# Tuning an antibody against a cyclic diguanosine monophosphate-binding protein

The target was a cyclic diguanosine monophosphate-binding protein from Gammaproteobacteria.

Target sequence: MSDERRRFTRVPFDAETVLQQDALDISVQLVDISLRGLLVLRPAEWERANPNEPFLAIIDLSEGNRIRMEASLVHAEEGLVGFRCDHIDLDSISHLRRLVELNLGDEASLERELGTLLEPPEEA

Starting antibody Fv, with each chain numbered sequentially: VH: QVQLVQSGAEVKKPGSSVKVSCKASGYTFTDHDMHWVRQAPGQGLEWIGVIDPEDGETAYNQKFKGRATITADKSTSTAYMELSSLRSEDTAVYYCARQVPHVSPGSQLLDVWGQGTLVTVSS VL: QIQLTQSPSSLSASVGDRVTITCSASSSIDLVYWYQQKPGKAPKAWIYKTNIVLSGVPSRFSGSGSGTDYTLTISSLQPEDFATYYCQQHDGDTLTFGGGTKVEIK

Folding the sequences together gives this model.
Amino acid sequence: MSDERRRFTRVPFDAETVLQQDALDISVQLVDISLRGLLVLRPAEWERANPNEPFLAIIDLSEGNRIRMEASLVHAEEGLVGFRCDHIDLDSISHLRRLVELNLGDEASLERELGTLLEPPEEA
Amino acid sequence: QVQLVQSGAEVKKPGSSVKVSCKASGYTFTDHDMHWVRQAPGQGLEWIGVIDPEDGETAYNQKFKGRATITADKSTSTAYMELSSLRSEDTAVYYCARQVPHVSPGSQLLDVWGQGTLVTVSS
Amino acid sequence: QIQLTQSPSSLSASVGDRVTITCSASSSIDLVYWYQQKPGKAPKAWIYKTNIVLSGVPSRFSGSGSGTDYTLTISSLQPEDFATYYCQQHDGDTLTFGGGTKVEIK
């Protein structure tokens, strides 16, 4: 295996994950996650969501740590639903960084991805 | 409502070329790489190549040695595959297939397939 | 380049049987994807990254493996499982498919 493929090969993990949108709260199976977004199995309740509005993804890690990610739908098919990360706070990115380091093993690529995610949103 | 709709069946003579189209709808065309895969009668799947519609970059199976040309037209959300110097062994169903987007964690899964286009090469 | 060899090329089994299909790589790879194809239809994505069964796929399907050896297992074969199954791997932008395993119901 080439080392480059290790950065893009995510091992599935069994963290409790919820997608929230307004009053909607959908438990989903997390399939893959990176600094740029997440992939979940298509939940049975998917038809209740509004695909054109943002979601909040909440991923519960051990010891009460959480990743909170504002996410937009990128694709939704019969088997999978994928999201882009729009925004993530500093506490969440710290937890995500550790999770990704344990799975990637390439710190140089991780630092570059973190740099792009930590840029503040533009203000009018 | 994601769909990939391919052009109709074609009958070609050896030595000619064929160009198959694949019109995408229901998603952002430039967010997903598009692959071409063929299947000869009674046989398995064979990867031909891929295009990133955003910038037009391609990669090909070396077996096709410059006979295959994959292109994309962003304005019509349509991908094309042209195969030249056709031989009888090029008789196959040709599929376009969409890859899960790169913004999702690294996956080369082909999640949506076109209906297939039968190309028959005979004299 | 990496080749994927599927075995058997075809099999016939009874409803309720446990069926195992193998996919062997010519050199070590990280993972495979599996597709199901019914006659006259395009393939459908079936198993993601070796062992993650997609939504809508019956729970009797499972996948496992590492290195050069990967399997798809049907724990209790059903009539609707009649199909050809393909494994796939990728190396960068290039894809390789296995030769397929045709499953027939007795």

Every structure and binding effect below came from a prediction model, so each is a plausible guess rather than a measurement.

## Round 1: VH L109V, VL N51V and VL L54I

VL L54 rested against target L80, which VH L109 only grazed, and VL N51 brushed target P12. With the three mutations, computed binding went down, and the starting design remained the parent sequence.

The variant could not be placed reliably on the target. All three new side chains branch close to the backbone, which may have made for an awkward fit.

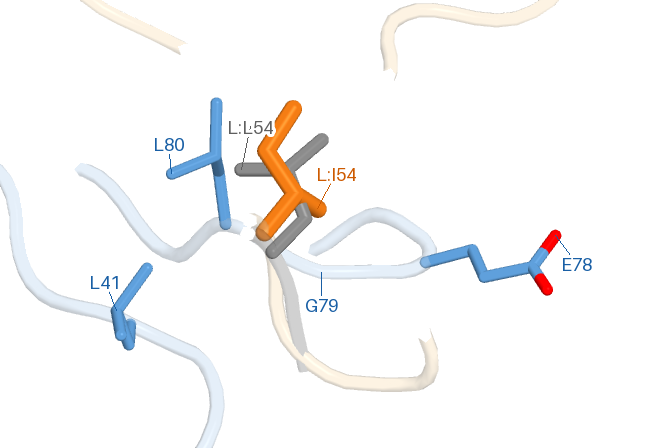
VL L54I near target L41, G79 and L80, with the old side chain in gray, the new one in orange and target residues in blue. Only one of the repeated predictions is pictured each time, with dashes for its possible hydrogen bonds; some don't hold up in repeat predictions, and the text doesn't count them.

## Round 2: VH V100F and VL N51T

VH V100, in CDR-H3, lay against target H75, while VL N51, in CDR-L2, skimmed target P12. The pair underperformed badly in silico and was dropped.

No trustworthy pose emerged. Phenylalanine may have been too bulky beside target H75, although the VL mutation could also have been responsible.

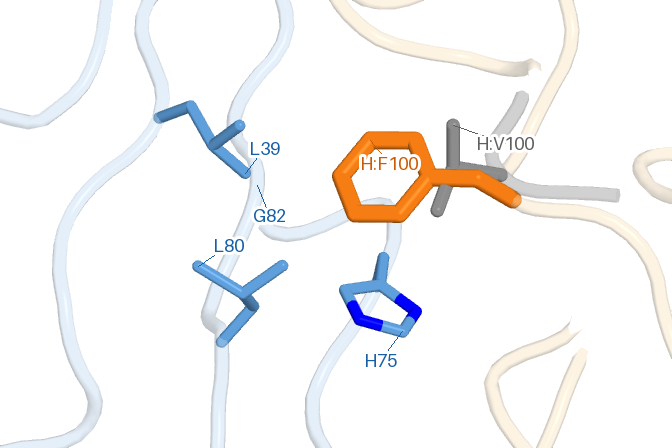
VH V100F with target L39, H75, L80 and G82.

## Round 3: VL D30I and VL S55Q

VL D30, in CDR-L1, just reached target T9. VL S55, in CDR-L2, nestled against target R42 and G79 and hydrogen-bonded to the R42 backbone. Computed binding fell sharply, so the parent sequence stayed.

The new contacts were uncertain. Serine's short reach suits close approach to a backbone, and the longer glutamine perhaps overshot.

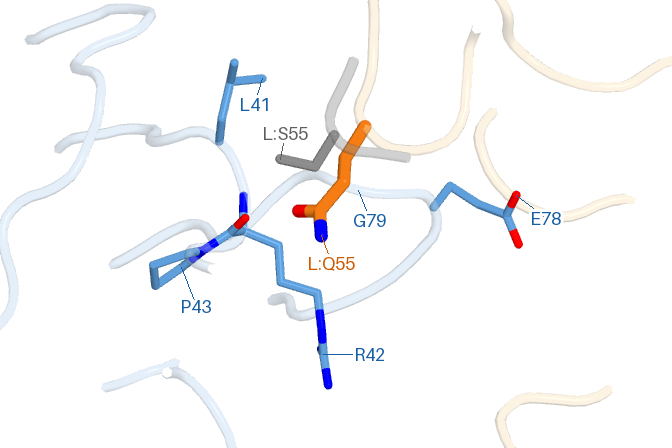
VL S55Q with target L41, R42, E78 and G79.

## Round 4: VH V103P, VL L31A and VL H90N

VH V103, in CDR-H3, lightly touched target R36, G37 and F83, whereas neither VL residue had a consistent partner. This variant underperformed the parent sequence in silico and was set aside.

Its binding mode was unresolved. Proline restricts the backbone and lacks an amide hydrogen, so it may have disturbed the loop.

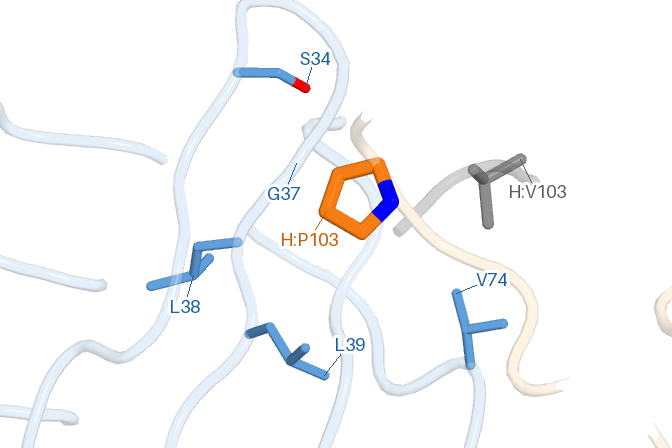
VH V103P, overlaid on the earlier pose, with target S34, G37, L38 and L39.

## Round 5: VH H102Q, VH S104T and VH G106D

Of these CDR-H3 residues, S104 grazed target L39, and H102 and G106 made no lasting contact. The modelled interface improved, and all three mutations entered the parent sequence.

VH T104 now sat against target D32, while VH Q102 brushed target R36 and VH D106 brushed target R6. Elsewhere, VH V103 settled onto target D32 and I33, and VH H32 gained a hydrogen bond to the backbone of target V74. The mutations probably seated the loop better along the target strand from D32 to S34, though none could be credited alone.

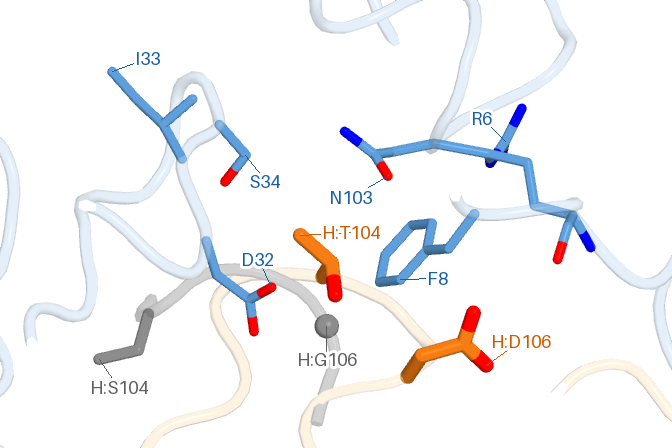
VH S104T and G106D, with the earlier binder overlaid on the variant's pose, near target R6, D32, I33 and S34.

## Round 6: VH V103T and VH S107T

In the parent sequence, VH V103 was tucked among target D32, I33, G37, L38 and L39, with a backbone hydrogen bond to S34. VH S107 hydrogen-bonded to target D32. With threonine at both positions, the modelled interface deteriorated markedly, and neither was kept.

VH T103 retained the backbone bond but lost the packing, and VH T107 lost hold of the target. The hydrogen bonds from VH H32 to target V74, and from VH R98 and D111 to target H75, also vanished. New contacts of VH T104 with target I33 and VL Y48 with target L39 did not compensate. Threonine resembles valine in shape, but its hydroxyl likely suited this largely nonpolar patch poorly. At VH 107, the extra methyl may have misdirected the hydroxyl.

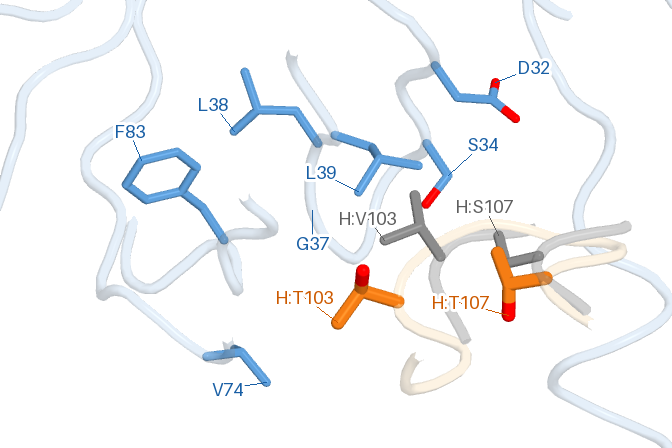
VH V103T and S107T with target D32, S34, G37, L38 and L39.

## Round 7: VH H32Y, VL K49M and VL S55Q

VH H32, in CDR-H1, leaned on target H75 and bonded to the V74 backbone. VL K49, in CDR-L2, formed a salt bridge with target D32, and VL S55 still met target R42 and G79. Computed binding dropped steeply, leaving the parent sequence unchanged.

There was no dependable pose to inspect, but uncharged methionine cannot form a salt bridge. VL S55Q had also featured in the large loss of round 3, which made it suspect without isolating it.

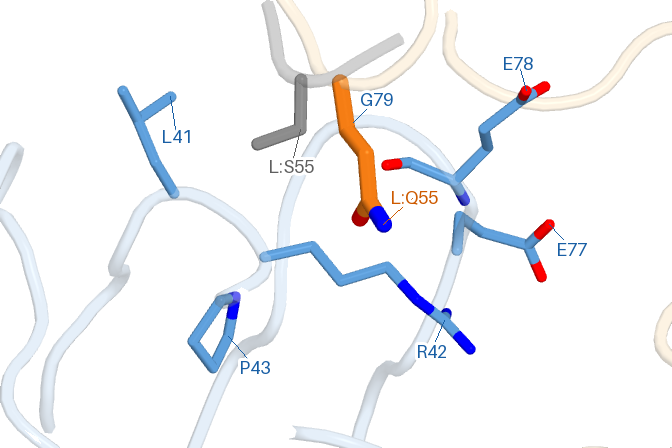
VL S55Q, overlaid on the earlier pose, with target R42, E77, E78 and G79.

## Round 8: VH T104I, VL K49F and VL N51E

VH T104 and VL K49 both engaged target D32, through packing and charge respectively, while VL N51 had no regular contact. In silico, the variant greatly underperformed, and it was discarded.

Its placement was unclear. A plausible reading is that target D32 was poorly served by two greasy neighbours in place of a hydroxyl and a positive charge.

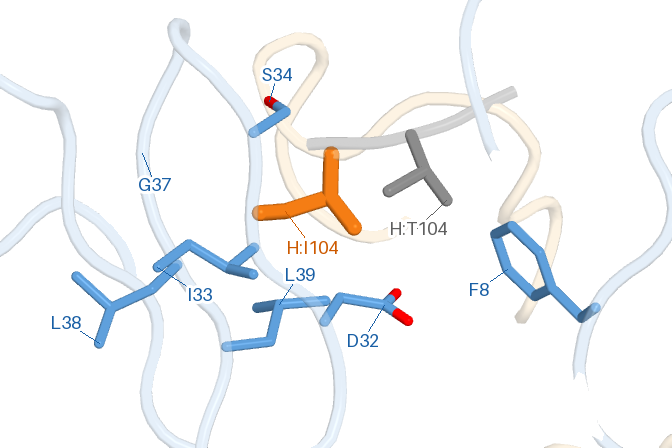
VH T104I, overlaid on the earlier pose, with target F8, D32, I33 and S34.

## Round 9: VH V103P and VL D91E

VH V103 held its niche beside target I33, L38 and L39, along with its backbone bond to S34. VL D91, in CDR-L3, had no stable target partner. A large fall in computed binding followed, and the parent sequence stood.

The model settled on no clear complex. As in round 4, proline may have distorted CDR-H3, here also endangering the bond to target S34.

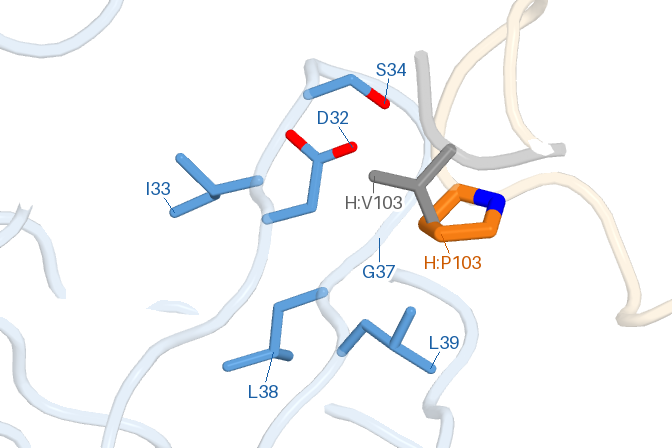
VH V103P with target D32, I33, S34 and L39.

## Round 10: VH P105D and VL I52V

VH P105, in CDR-H3, made glancing contact with target R6, and VL I52, in CDR-L2, covered target V31 and L41. Computed binding went far down, and both mutations were left behind.

No reliable structure showed why. Losing proline could have loosened the loop, and the shorter valine could have left the hydrophobic patch underfilled.

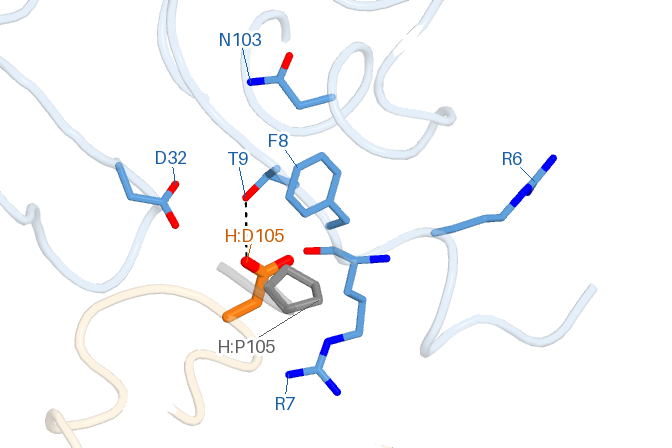
VH P105D with target R6, R7, F8 and T9.

## Round 11: VH L110P and VL T94R

Neither VH L110, in CDR-H3, nor VL T94, in CDR-L3, touched the target consistently. The variant outperformed the parent sequence in silico by a wide margin and replaced it.

The new residues made no consistent contact either. However, VH V100 gained packing against target L39, and framework residue VL K44 formed a salt bridge with target E78, while VH V2 lost touch with target E77. The effect was presumably indirect, perhaps through the shape of CDR-H3 or the pairing of VH with VL, and the two mutations' shares could not be separated.

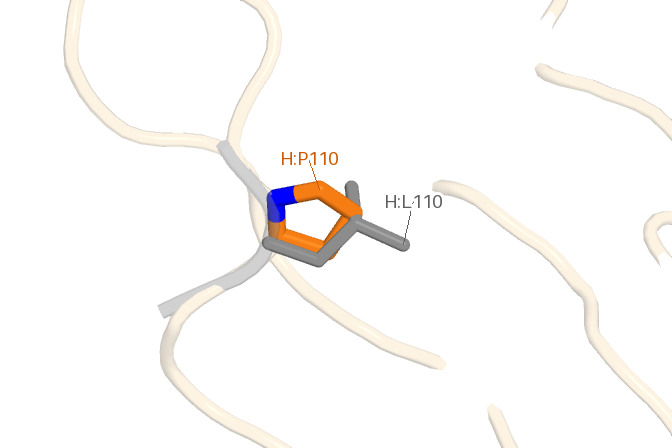
VH L110P, with the earlier binder overlaid on the variant's pose and no target residue near enough to draw.

## Round 12: VH P101Q and VL Y48K

VH P101, in CDR-H3, fitted against target L39, V74, H75 and G82. Framework residue VL Y48 lay on target V31 and D32 and hydrogen-bonded to the latter. Replacing them sent computed binding down heavily, so both originals stayed.

The resulting pose was too uncertain to read. Each mutation traded a rigid ring for a flexible polar chain, probably sacrificing close packing.

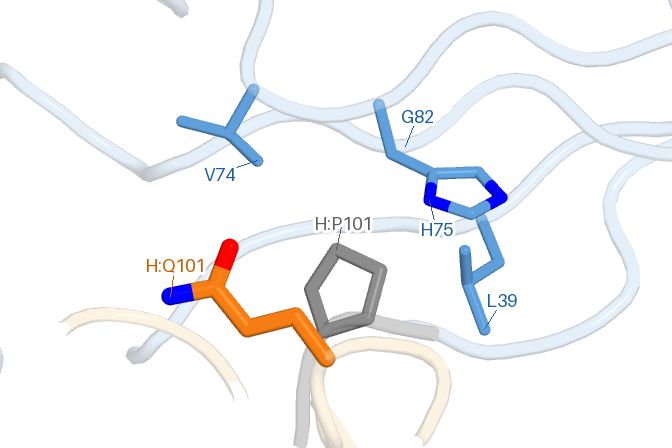
VH P101Q, overlaid on the earlier pose, with target L39, V74, H75 and G82.

## Round 13: VH D31S and VH Q102D

VH D31, in CDR-H1, skimmed target V74 and R84, and VH Q102 just reached target R36. The modelled interface deteriorated severely, and the pair was not carried forward.

VH S31 had no persistent contact, but VH D102 made a salt bridge with target R36, and VH T104 and VL Y48 picked up target L39. Meanwhile, VH V100 lost target L39, and VH V103 lost target D32 and I33. The new charge pair may have tugged the loop away from more valuable packing.

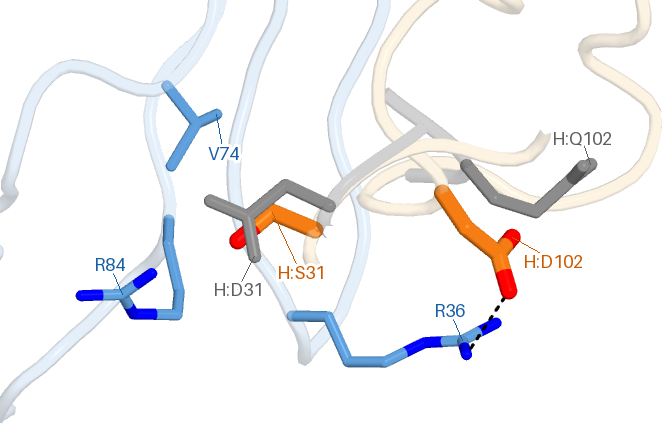
VH Q102D and D31S with target R36, V74 and R84.

## Round 14: VL S28G, VL I52W and VL L54A

VL I52 pressed on target V31 and L41, and VL L54 on target G79 and L80. VL S28, in CDR-L1, had no settled contact. This combination strongly underperformed in silico, and the parent sequence was retained.

The model offered no credible placement. Tryptophan may have crowded one hydrophobic site while alanine left a gap at the other.

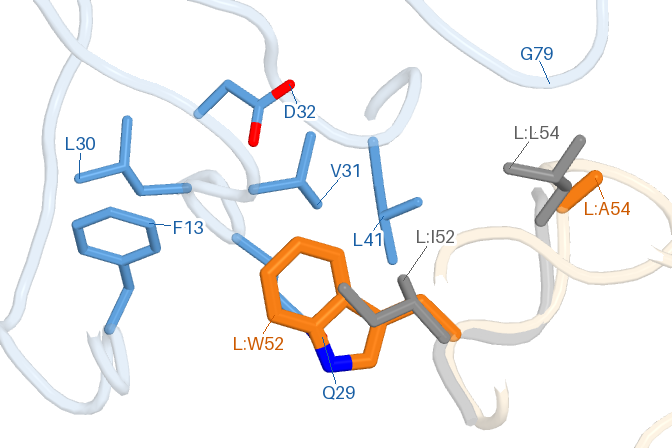
VL I52W and L54A, overlaid on the earlier pose, with target Q29, V31, L41 and G79.

## The resulting design

The best design came from round 11 and far outperformed the start in silico. It carried VH H102Q, S104T, G106D and L110P, plus VL T94R.

Final sequences: VH: QVQLVQSGAEVKKPGSSVKVSCKASGYTFTDHDMHWVRQAPGQGLEWIGVIDPEDGETAYNQKFKGRATITADKSTSTAYMELSSLRSEDTAVYYCARQVPQVTPDSQLPDVWGQGTLVTVSS VL: QIQLTQSPSSLSASVGDRVTITCSASSSIDLVYWYQQKPGKAPKAWIYKTNIVLSGVPSRFSGSGSGTDYTLTISSLQPEDFATYYCQQHDGDRLTFGGGTKVEIK

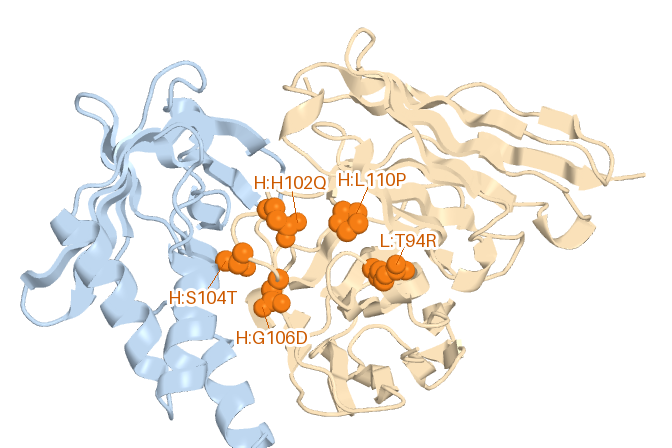
The whole final complex, with the target in pale blue, the binder in pale orange and side chains that differ from the start as orange spheres.

## What this target wants from a binder

The predictions favored compact nonpolar side chains on the target's strands. VH V100 and P101 covered target L39 and H75, and VH V103 fitted beside target I33 and L38 while its backbone bonded to S34. Medium-sized aliphatic residues at VL 52 and 54 met target V31, L41 and L80.

They also favored polar partners around that core. Target D32 took a positive charge from VL K49 and hydrogen bonds from VL Y48 and VH S107. Salt bridges joined VH R98 to target E77, VL K44 to target E78, and VL D30 to target R6. VH H32 and the small VL S55 bonded to the target's backbone. The combination of VH P110 and VL R94 appeared to support the interface indirectly.

Because mutations came in groups, individual warnings remain tentative. The predictions disfavored variants with proline or threonine at VH 103, larger side chains at VH 100 or VL 55, reshaped ones at VL 52 or 54, no charge at VL 49, or no rings at VH 101 and VL 48. Even an added salt bridge was a poor trade in the model when CDR-H3 packing was lost with it.